Fitting an antibody to a bacterial HEAT repeat protein

A tyrosine on a helix of this bacterial HEAT repeat domain-containing protein offers a binder a broad aromatic ring to lean on. Our binder is an antibody Fv, and both its chains start out touching that ring. All structures and binding outcomes here are computed, and none has been measured.

Target sequence: MKEKDMQSVEEILGKLETADNTTKNRIENILVDKGKSVVPELVHQLQVVRGVKRGVVAMTLIRIGEASVEYLKKAANNNKDFEWVAKYLISEIKGVAA

Starting antibody: VH: QITLKESGPTLVKPTQTLTLTCTFSGFNRSIDERIVSWIRQPPGKALEWLASIFSDGSAAYNPSLKSRLTVTKDTSKNQVVLTMTNMDPVDTATYYCARVRFFTLDYWGQGTLVTVSS VL: DIQMTQSPSSLSTSVGDRVTITCRASQDDDLRPAWYQQKPGKAPKLLIYDANGFLSGVASRFSGSGSGTDFTFTISSLQPEDVATYFCQQLDDEIMTFGQGTKLEIK

Folding the sequences together gives this model.
Amino acid sequence: MKEKDMQSVEEILGKLETADNTTKNRIENILVDKGKSVVPELVHQLQVVRGVKRGVVAMTLIRIGEASVEYLKKAANNNKDFEWVAKYLISEIKGVAA
Amino acid sequence: QITLKESGPTLVKPTQTLTLTCTFSGFNRSIDERIVSWIRQPPGKALEWLASIFSDGSAAYNPSLKSRLTVTKDTSKNQVVLTMTNMDPVDTATYYCARVRFFTLDYWGQGTLVTVSS
Amino acid sequence: DIQMTQSPSSLSTSVGDRVTITCRASQDDDLRPAWYQQKPGKAPKLLIYDANGFLSGVASRFSGSGSGTDFTFTISSLQPEDVATYFCQQLDDEIMTFGQGTKLEIK
């Protein structure tokens, strides 16, 4: 059961509501260090969160890099409203990785 | 190492179509599939985003100008091309191309002033 | 669409003073606004793309902060070479929006 891990991602993002910039950067680094394992949940969260949470999730997916691409594509195929966000992130990832 | 340069006419008559070219050069130009944006700035005024072109060749446009704008890529020439139809004197501005990285514009061309006048 | 309201529109202050410029977004859709410096006749230069200042080669006196809809750009001790116009910028769902700019001058 992965409820603890998914709660950890949602709990971590919940801390952003009152976070200063130092805390935001620490949270982003924690998620990036988790790497591919958190990508499916981050792509899900990107589709539903707004504000500072959305910014941290988007930057984290770019920083994780190529491992994010397949999940971003899958989400875009299943959610037309997400298509432009996914395209933007994939383009950023490809530009960095190139 | 990466440089961008805008080129095109500096004087355009009202109603004409403006075509501007952004040319990439530098160490990684053959593999650089980054997002490129076009921005303009009327003299003494704020920056206005016009369009962005993505790695897959699709584009996003400023909604207030969308009907007048087209952005395309020519990868064989390392170029991005902006076309803006039905030019008017209010469109007089310096036009920039810039590279997008981490949601920002980290490399800008020098800009080209386009004057729209009879 | 996000609108960015920047204030003040102009500011005149002394060398060594602390400068604060604010930018307010019309919506809470924060992808970490950027800050640009533009000198006359030149293209804008990116200073801050993240509140913690990830860019190398940018002077440490420049910083950005804020969250939600309210963001600030600070020059901790104004230098003569900082005379310029400063812009904030945000990206929301492919659309880039700039603040109208703040012209900074020395008294």
């Amino acid at each position: 059961m992965k409820e603890k891990d998914m709660q950890s991602v949602e709990e971590i993002l919940g801390k952003l509501e009152t976070a200063d910039n130092t805390t935001k950067n620490r949270i982003e680094n924690i998620l990036v260090d988790k790497g591919k394992s958190v990508v499916p949940e981050l792509v899900h969260q990107l589709q539903v969160v707004r504000g500072v949470k959305r910014g941290v999730v988007a930057m984290t997916l770019i920083r994780i890099g190529e491992a994010s691409v397949e999940y971003l594509k899958k989400a875009a195929n299943n959610n037309k409203d997400f298509e432009w966000v996914a395209k933007y992130l994939i383009s950023e990832i490809k530009g960095v990785a190139a | 190492q990466i440089t961008l340069k805008e080129s095109g006419p500096t004087l355009v008559k009202p109603t004409q179509t403006l075509t501007l070219t952004c040319t990439f050069s530098g160490f990684n130009r053959s593999i650089d599939e980054r997002i490129v944006s076009w921005i303009r700035q009327p003299p003494g005024k704020a920056l206005e985003w016009l369009a962005s072109i993505f790695s897959d060749g699709s584009a996003a446009y400023n909604p207030s100008l969308k009907s007048r704008l087209t952005v395309t890529k020519d990868t064989s020439k390392n170029q991005v091309v902006l076309t803006m139809t039905n030019m008017d004197p209010v469109d007089t501005a310096t036009y920039y191309c810039a590279r997008v990285r981490f949601f920002t514009l980290d490399y800008w061309g020098q800009g080209t002033l386009v004057t729209v006048s009879s | 669409d996000i609108q960015m309201t920047q204030s003040p529109s102009s500011l005149s202050t002394s060398v060594g003073d602390r400068v604060t410029i604010t930018c307010r977004a019309s919506q809470d859709d924060d992808l970490r606004p950027a800050w640009y410096q533009q000198k006359p006749g030149k293209a804008p230069k990116l200073l801050i793309y993240d509140a913690n200042g990830f860019l190398s080669g940018v002077a440490s006196r420049f910083s950005g902060s804020g969250s939600g809809t309210d963001f600030t750009f600070t020059i901790s001790s104004l230098q003569p070479e900082d005379v310029a116009t400063y812009f904030c910028q945000q990206l929301d769902d492919e659309i880039m929006t700039f603040g109208q700019g703040t012209k900074l001058e020395i008294k």

Antibody residues are marked HC (heavy chain) or LC (light chain) and numbered sequentially along each chain. Unmarked residues, like that tyrosine, Tyr88, are the target's. Each design is built on the best so far, called the reference, and compared with it.

1. Problem: HC Ser58, in CDR-H2, grazes Lys87. Does HC S58R make a better binder? Solution: No, it is predicted to make a worse one, and is dropped. The arginine sits near Lys87, the pose shifts, and backbone hydrogen bonds to Glu92 and Gly55 disappear. Repulsion between the positive charges is the likely cause.

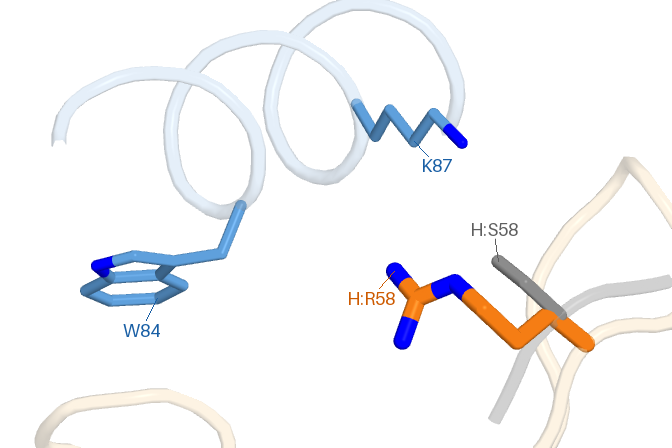
HC S58R near Trp84 and Lys87, with the old side chain gray, the new one orange and target residues blue. Dashes in these pictures mark polar contacts in a single prediction; only those that persist from model to model count as bonds in the text.

2. Problem: HC Arg34 hydrogen-bonds to the Gly95 backbone, while LC Arg32 bonds to Asn25 and forms a salt bridge with Glu28. Do HC R34N and LC R32Q tighten or loosen binding? Solution: Neither, by prediction, so the reference stays. Those bonds go, and the glutamine meets Gly51 in a shifted pose. A new salt bridge from LC Asp30 to Arg50 may compensate.

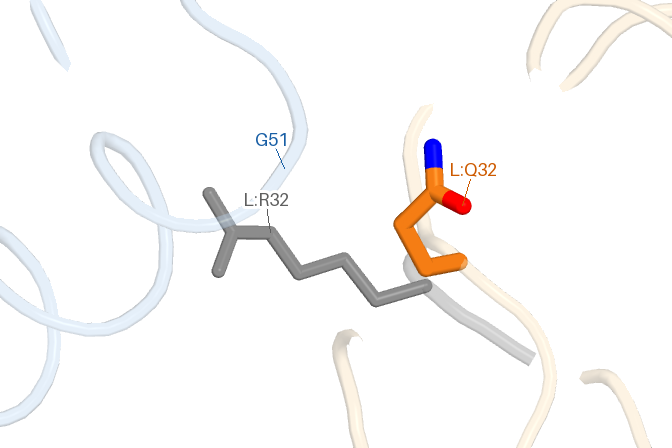
LC R32Q beside Gly51, with the old binder laid onto the new pose.

3. Problem: HC Ile31 has no lasting contact, LC Arg32 engages Asn25 and Glu28, and LC Asn52 hydrogen-bonds to Asn25. Could HC I31L, LC R32G and LC N52D boost affinity? Solution: No, predicted binding stays level, and none is kept. The pose shifts, the glycine skims Gly51, and the aspartate lands near the similarly charged Glu28. The contacts don't explain why this costs nothing overall.

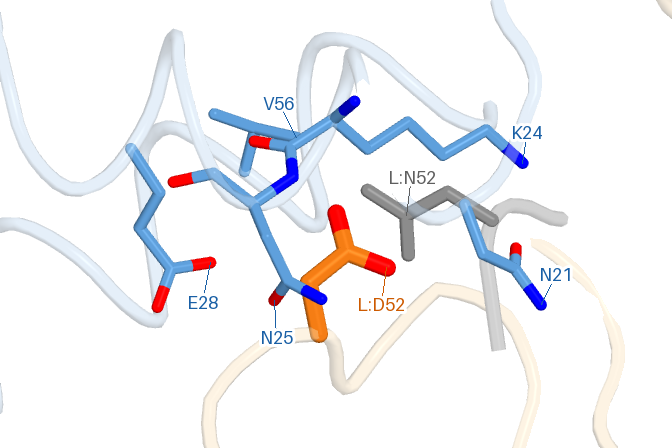
LC N52D among Asn21, Lys24, Asn25, Glu28 and Val56, with the old binder laid onto the new pose.

4. Problem: HC Ile35, in CDR-H1, rests against Tyr88, Ser91 and Glu92, and LC Asn52 bonds to Asn25. Do HC I35E and LC N52D improve the binder? Solution: No, the prediction is far worse, and both are discarded. No reliable pose emerges. Placing an acid beside Glu92, where a hydrophobic side chain sat, is the likelier culprit, since design 3 tolerates LC N52D, though with different companions.

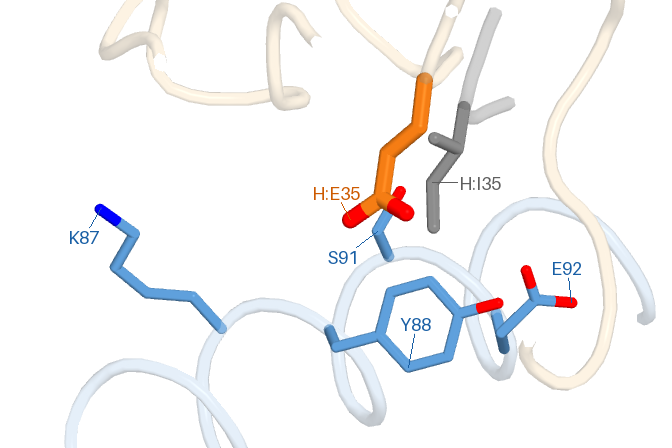
HC I35E with Lys87, Tyr88, Ser91 and Glu92.

5. Problem: HC Ile35 and LC Leu91 both lean on Tyr88. Is the grip tighter or looser with HC I35L and LC L91I? Solution: The modelled grip is about the same, leaving the reference unchanged. Both replacements still touch Tyr88, although HC Leu35 no longer reaches Glu92. The ring seems to accept either hydrophobic shape.

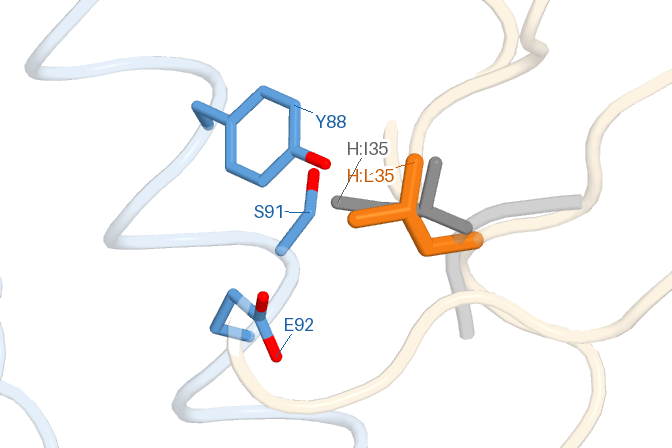
HC I35L beside Tyr88, Ser91 and Glu92.

6. Problem: HC Val36 makes no stable target contact, while LC Asp30, in CDR-L1, touches Gly51 and shares a backbone hydrogen bond with Gly55. Could HC V36L and LC D30S strengthen binding? Solution: Yes, the predicted gain is large, and this becomes the reference. The leucine has no stable contact either, and the serine only brushes Gly51 and Arg54. Elsewhere, HC Ala60 meets Trp84, and LC Asp29 and LC Leu31 engage Arg54, while contacts with Ser91 and Glu92 thin. The loops may settle better, but neither swap can be credited alone.

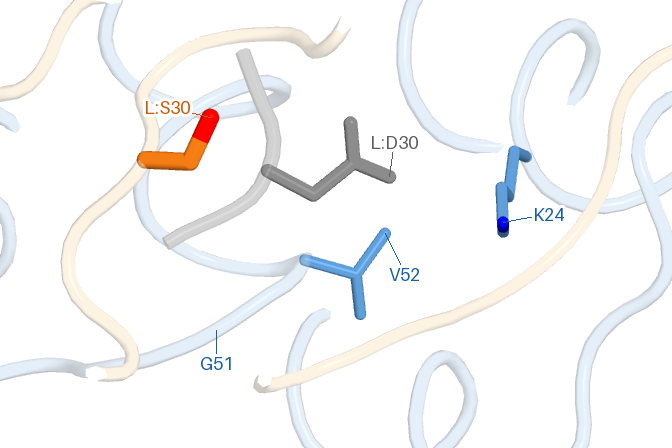
LC D30S with Lys24, Gly51 and Val52.

7. Problem: LC Phe54 lies against Met59 and Arg63. In CDR-L3, LC Asp93 pairs with Arg54 and LC Glu94 hydrogen-bonds to Trp84. Do LC F54L, D93T and E94A make a better binder? Solution: No, the model favors the reference. The leucine loses contact and the threonine loses the salt bridge, while the alanine still touches Trp84 and gains a backbone bond to Tyr88. Lost packing and charge pairing probably outweigh the gains.

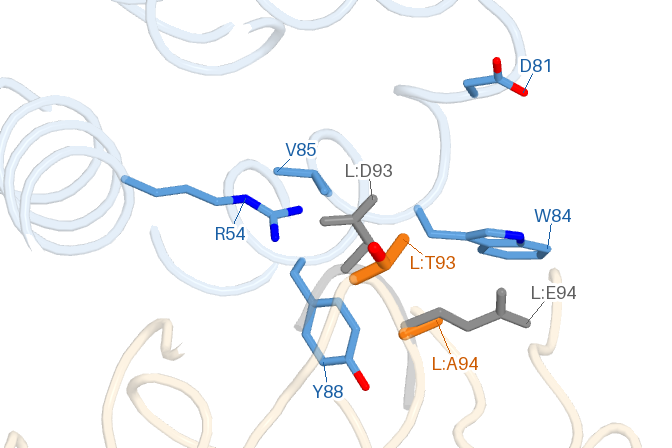
LC D93T and E94A among Arg54, Asp81, Trp84, Val85 and Tyr88.

8. Problem: HC Phe54, in CDR-H2, sits against Trp84, Lys87 and Tyr88. Does the HC F54L variant bind more tightly or more loosely? Solution: More tightly, according to the prediction, and the swap carries forward. Leucine touches the same three residues, and some contacts elsewhere disappear. A smaller side chain may fit better by the two aromatic rings, though the contacts alone don't explain the gain.

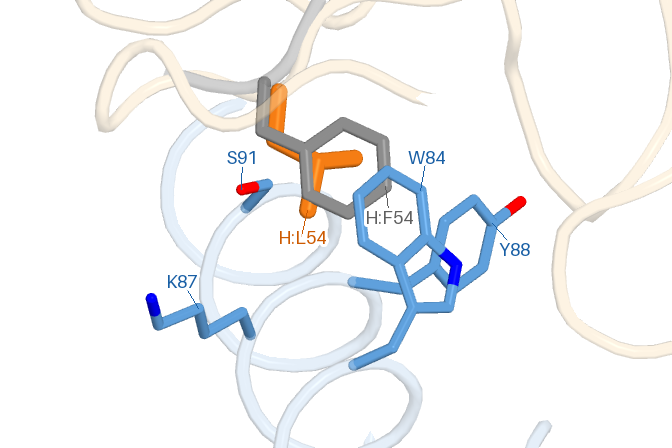
HC F54L beside Trp84, Lys87, Tyr88 and Ser91.

9. Problem: LC Arg32 now only grazes Asn21. Could LC R32F raise affinity? Solution: No, computed binding holds steady, and the arginine stays. The new ring lies against Gly55 and Met59 without evident benefit. Together with the glutamine and glycine designs, this suggests a permissive position.

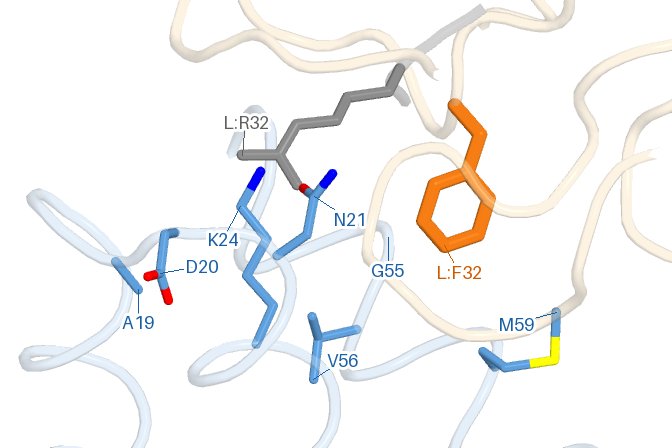
LC R32F with target residues including Asn21, Lys24, Gly55 and Met59.

10. Problem: HC Ala60 and LC Glu94 touch Trp84, while HC Phe102, in CDR-H3, covers Met59, Ile62 and Val96. Do HC A60L, HC F102M and LC E94G improve things? Solution: No, predicted binding worsens, and all are dropped. The leucine still meets Trp84, but the glycine hardly does, and the methionine misses Val96. Reduced packing is a plausible cause, with no single swap clearly to blame.

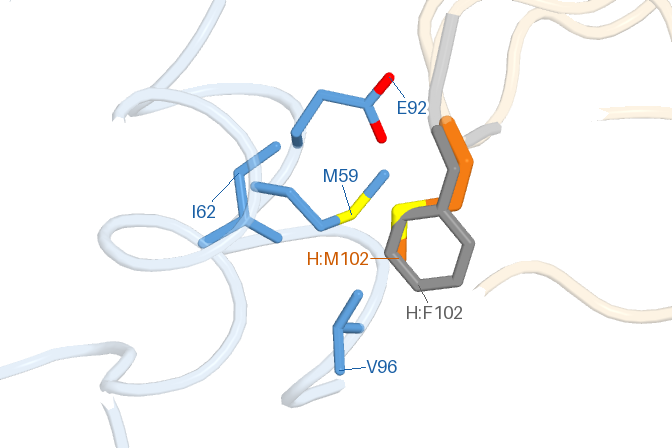
HC F102M beside Met59, Ile62, Glu92 and Val96.

11. Problem: HC Ser55 hydrogen-bonds to Ser91, HC Asp56 skims Lys87 and Ser91, and HC Arg101 forms a salt bridge with Glu92. Do HC S55Y, D56Q and R101K tighten or loosen the hold? Solution: Neither is expected, so the reference stands. The tyrosine keeps the backbone bond to Ser91 and reaches Lys94, the glutamine loses contact, and the lysine merely brushes Glu92. New CDR-L1 backbone bonds to Gly51 and Arg54 may help balance the losses.

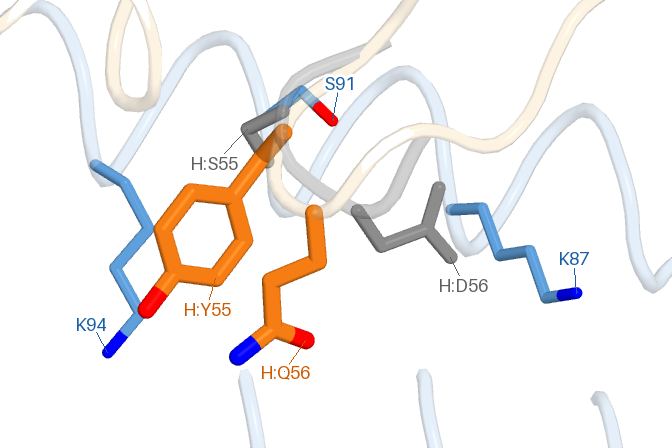
HC S55Y and D56Q near Lys87, Ser91 and Lys94.

12. Problem: HC Phe103, in CDR-H3, nestles against Ala58, Tyr88 and Leu89. Could HC F103Y boost binding? Solution: No, modelled affinity stays level, and phenylalanine remains. Tyrosine retains Ala58 and Tyr88, gives up Leu89 and adds a backbone bond to Glu92. The ring common to both probably does most of the work.

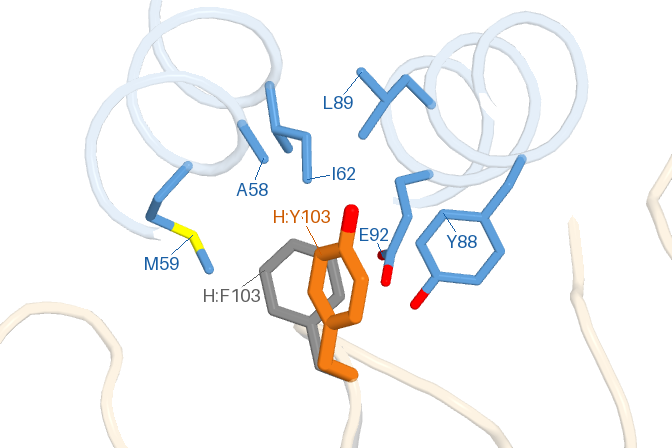
HC F103Y among Ala58, Met59, Ile62, Tyr88, Leu89 and Glu92.

13. Problem: HC Asp32 has no persistent contact, and LC Asp29 rests on Arg50. Do HC D32A and LC D29N make a better binder? Solution: No, the prediction is about the same, and neither is adopted. The alanine also lacks a partner, while the asparagine lightly touches Arg50, Gly51 and Arg54. Neither negative charge appears essential here.

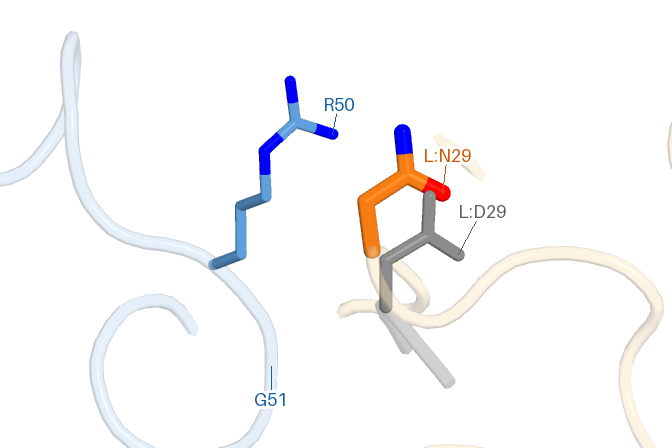
LC D29N beside Arg50 and Gly51.

14. Problem: HC Arg29 brushes Gly95 and Ala98, HC Arg34 bonds to the Gly95 backbone, and LC Gly53, in CDR-L2, has no steady partner. Is binding tighter or looser with HC R29N, HC R34E and LC G53K? Solution: Tighter, by prediction, making this the reference. The asparagine settles on Ala98 and the glutamate only grazes Gly95. The lysine forms a salt bridge with Glu28, despite sitting near positive Arg63, and LC Asp29 pairs with Arg50. These charge pairs may drive the gain, but the swaps are not tested separately.

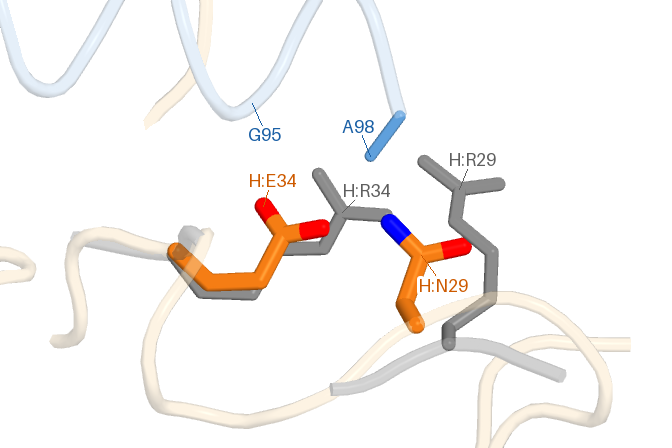
HC R29N and R34E near Gly95 and Ala98.

15. Problem: LC Arg32 now hydrogen-bonds to Asn21 and lies against the similarly charged Lys24, while LC Leu91 touches Tyr88. Could LC R32S and L91Y lift affinity? Solution: No, it is expected to stay level, so the reference holds. The serine loses contact and the tyrosine still meets Tyr88. Relief from repulsion may offset the lost hydrogen bond and a lost salt bridge to Arg50.

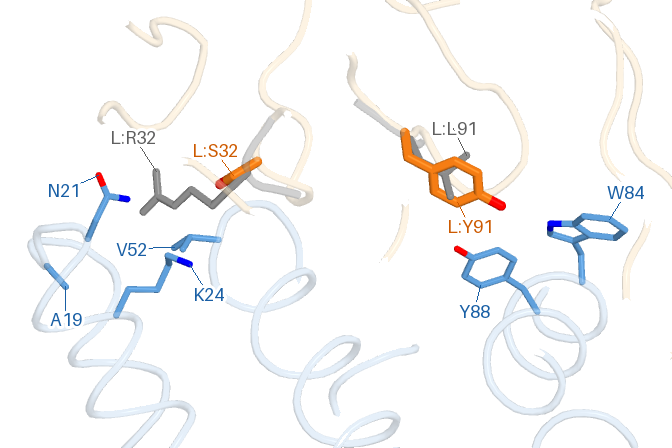
LC R32S and L91Y with Ala19, Asn21, Lys24, Val52, Trp84 and Tyr88.

The best overall is design 14, predicted to bind far better than the starting antibody. It carries HC R29N, R34E, V36L and F54L, plus LC D30S and G53K.

Final antibody: VH: QITLKESGPTLVKPTQTLTLTCTFSGFNNSIDEEILSWIRQPPGKALEWLASILSDGSAAYNPSLKSRLTVTKDTSKNQVVLTMTNMDPVDTATYYCARVRFFTLDYWGQGTLVTVSS VL: DIQMTQSPSSLSTSVGDRVTITCRASQDDSLRPAWYQQKPGKAPKLLIYDANKFLSGVASRFSGSGSGTDFTFTISSLQPEDVATYFCQQLDDEIMTFGQGTKLEIK

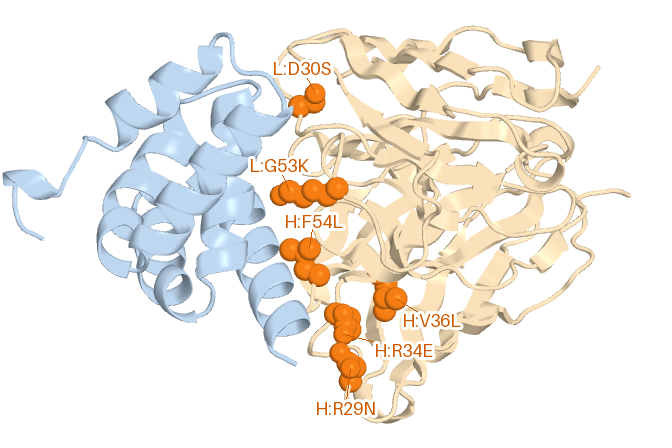
The final complex, with the target pale blue, the binder pale orange and side chains that differ from the start as orange spheres.

So what does this target want? The predictions favor a hydrophobic center. HC Ile35, HC Val100 and LC Leu91 surround Tyr88, and leucine beats phenylalanine at HC 54, beside Trp84. Aromatic rings at HC 102 and HC 103 cover Met59 and Ile62 while their backbones bond to Glu92.

Around that center, the favored design matches charges: LC Asp93 with Arg54, LC Asp29 with Arg50, LC Asp50 with Lys24 and LC Lys53 with Glu28. The largest predicted gain comes from HC Leu36 and LC Ser30 together, despite their scant direct contact, while LC 32 accepts varied side chains.

The predictions argue against arginine at HC 58, near Lys87. Less directly, since these swaps come in groups, they also discourage an acid at HC 35, thinner packing at HC 102 and LC 54, and stripping the acidic side chains from LC 93 and LC 94.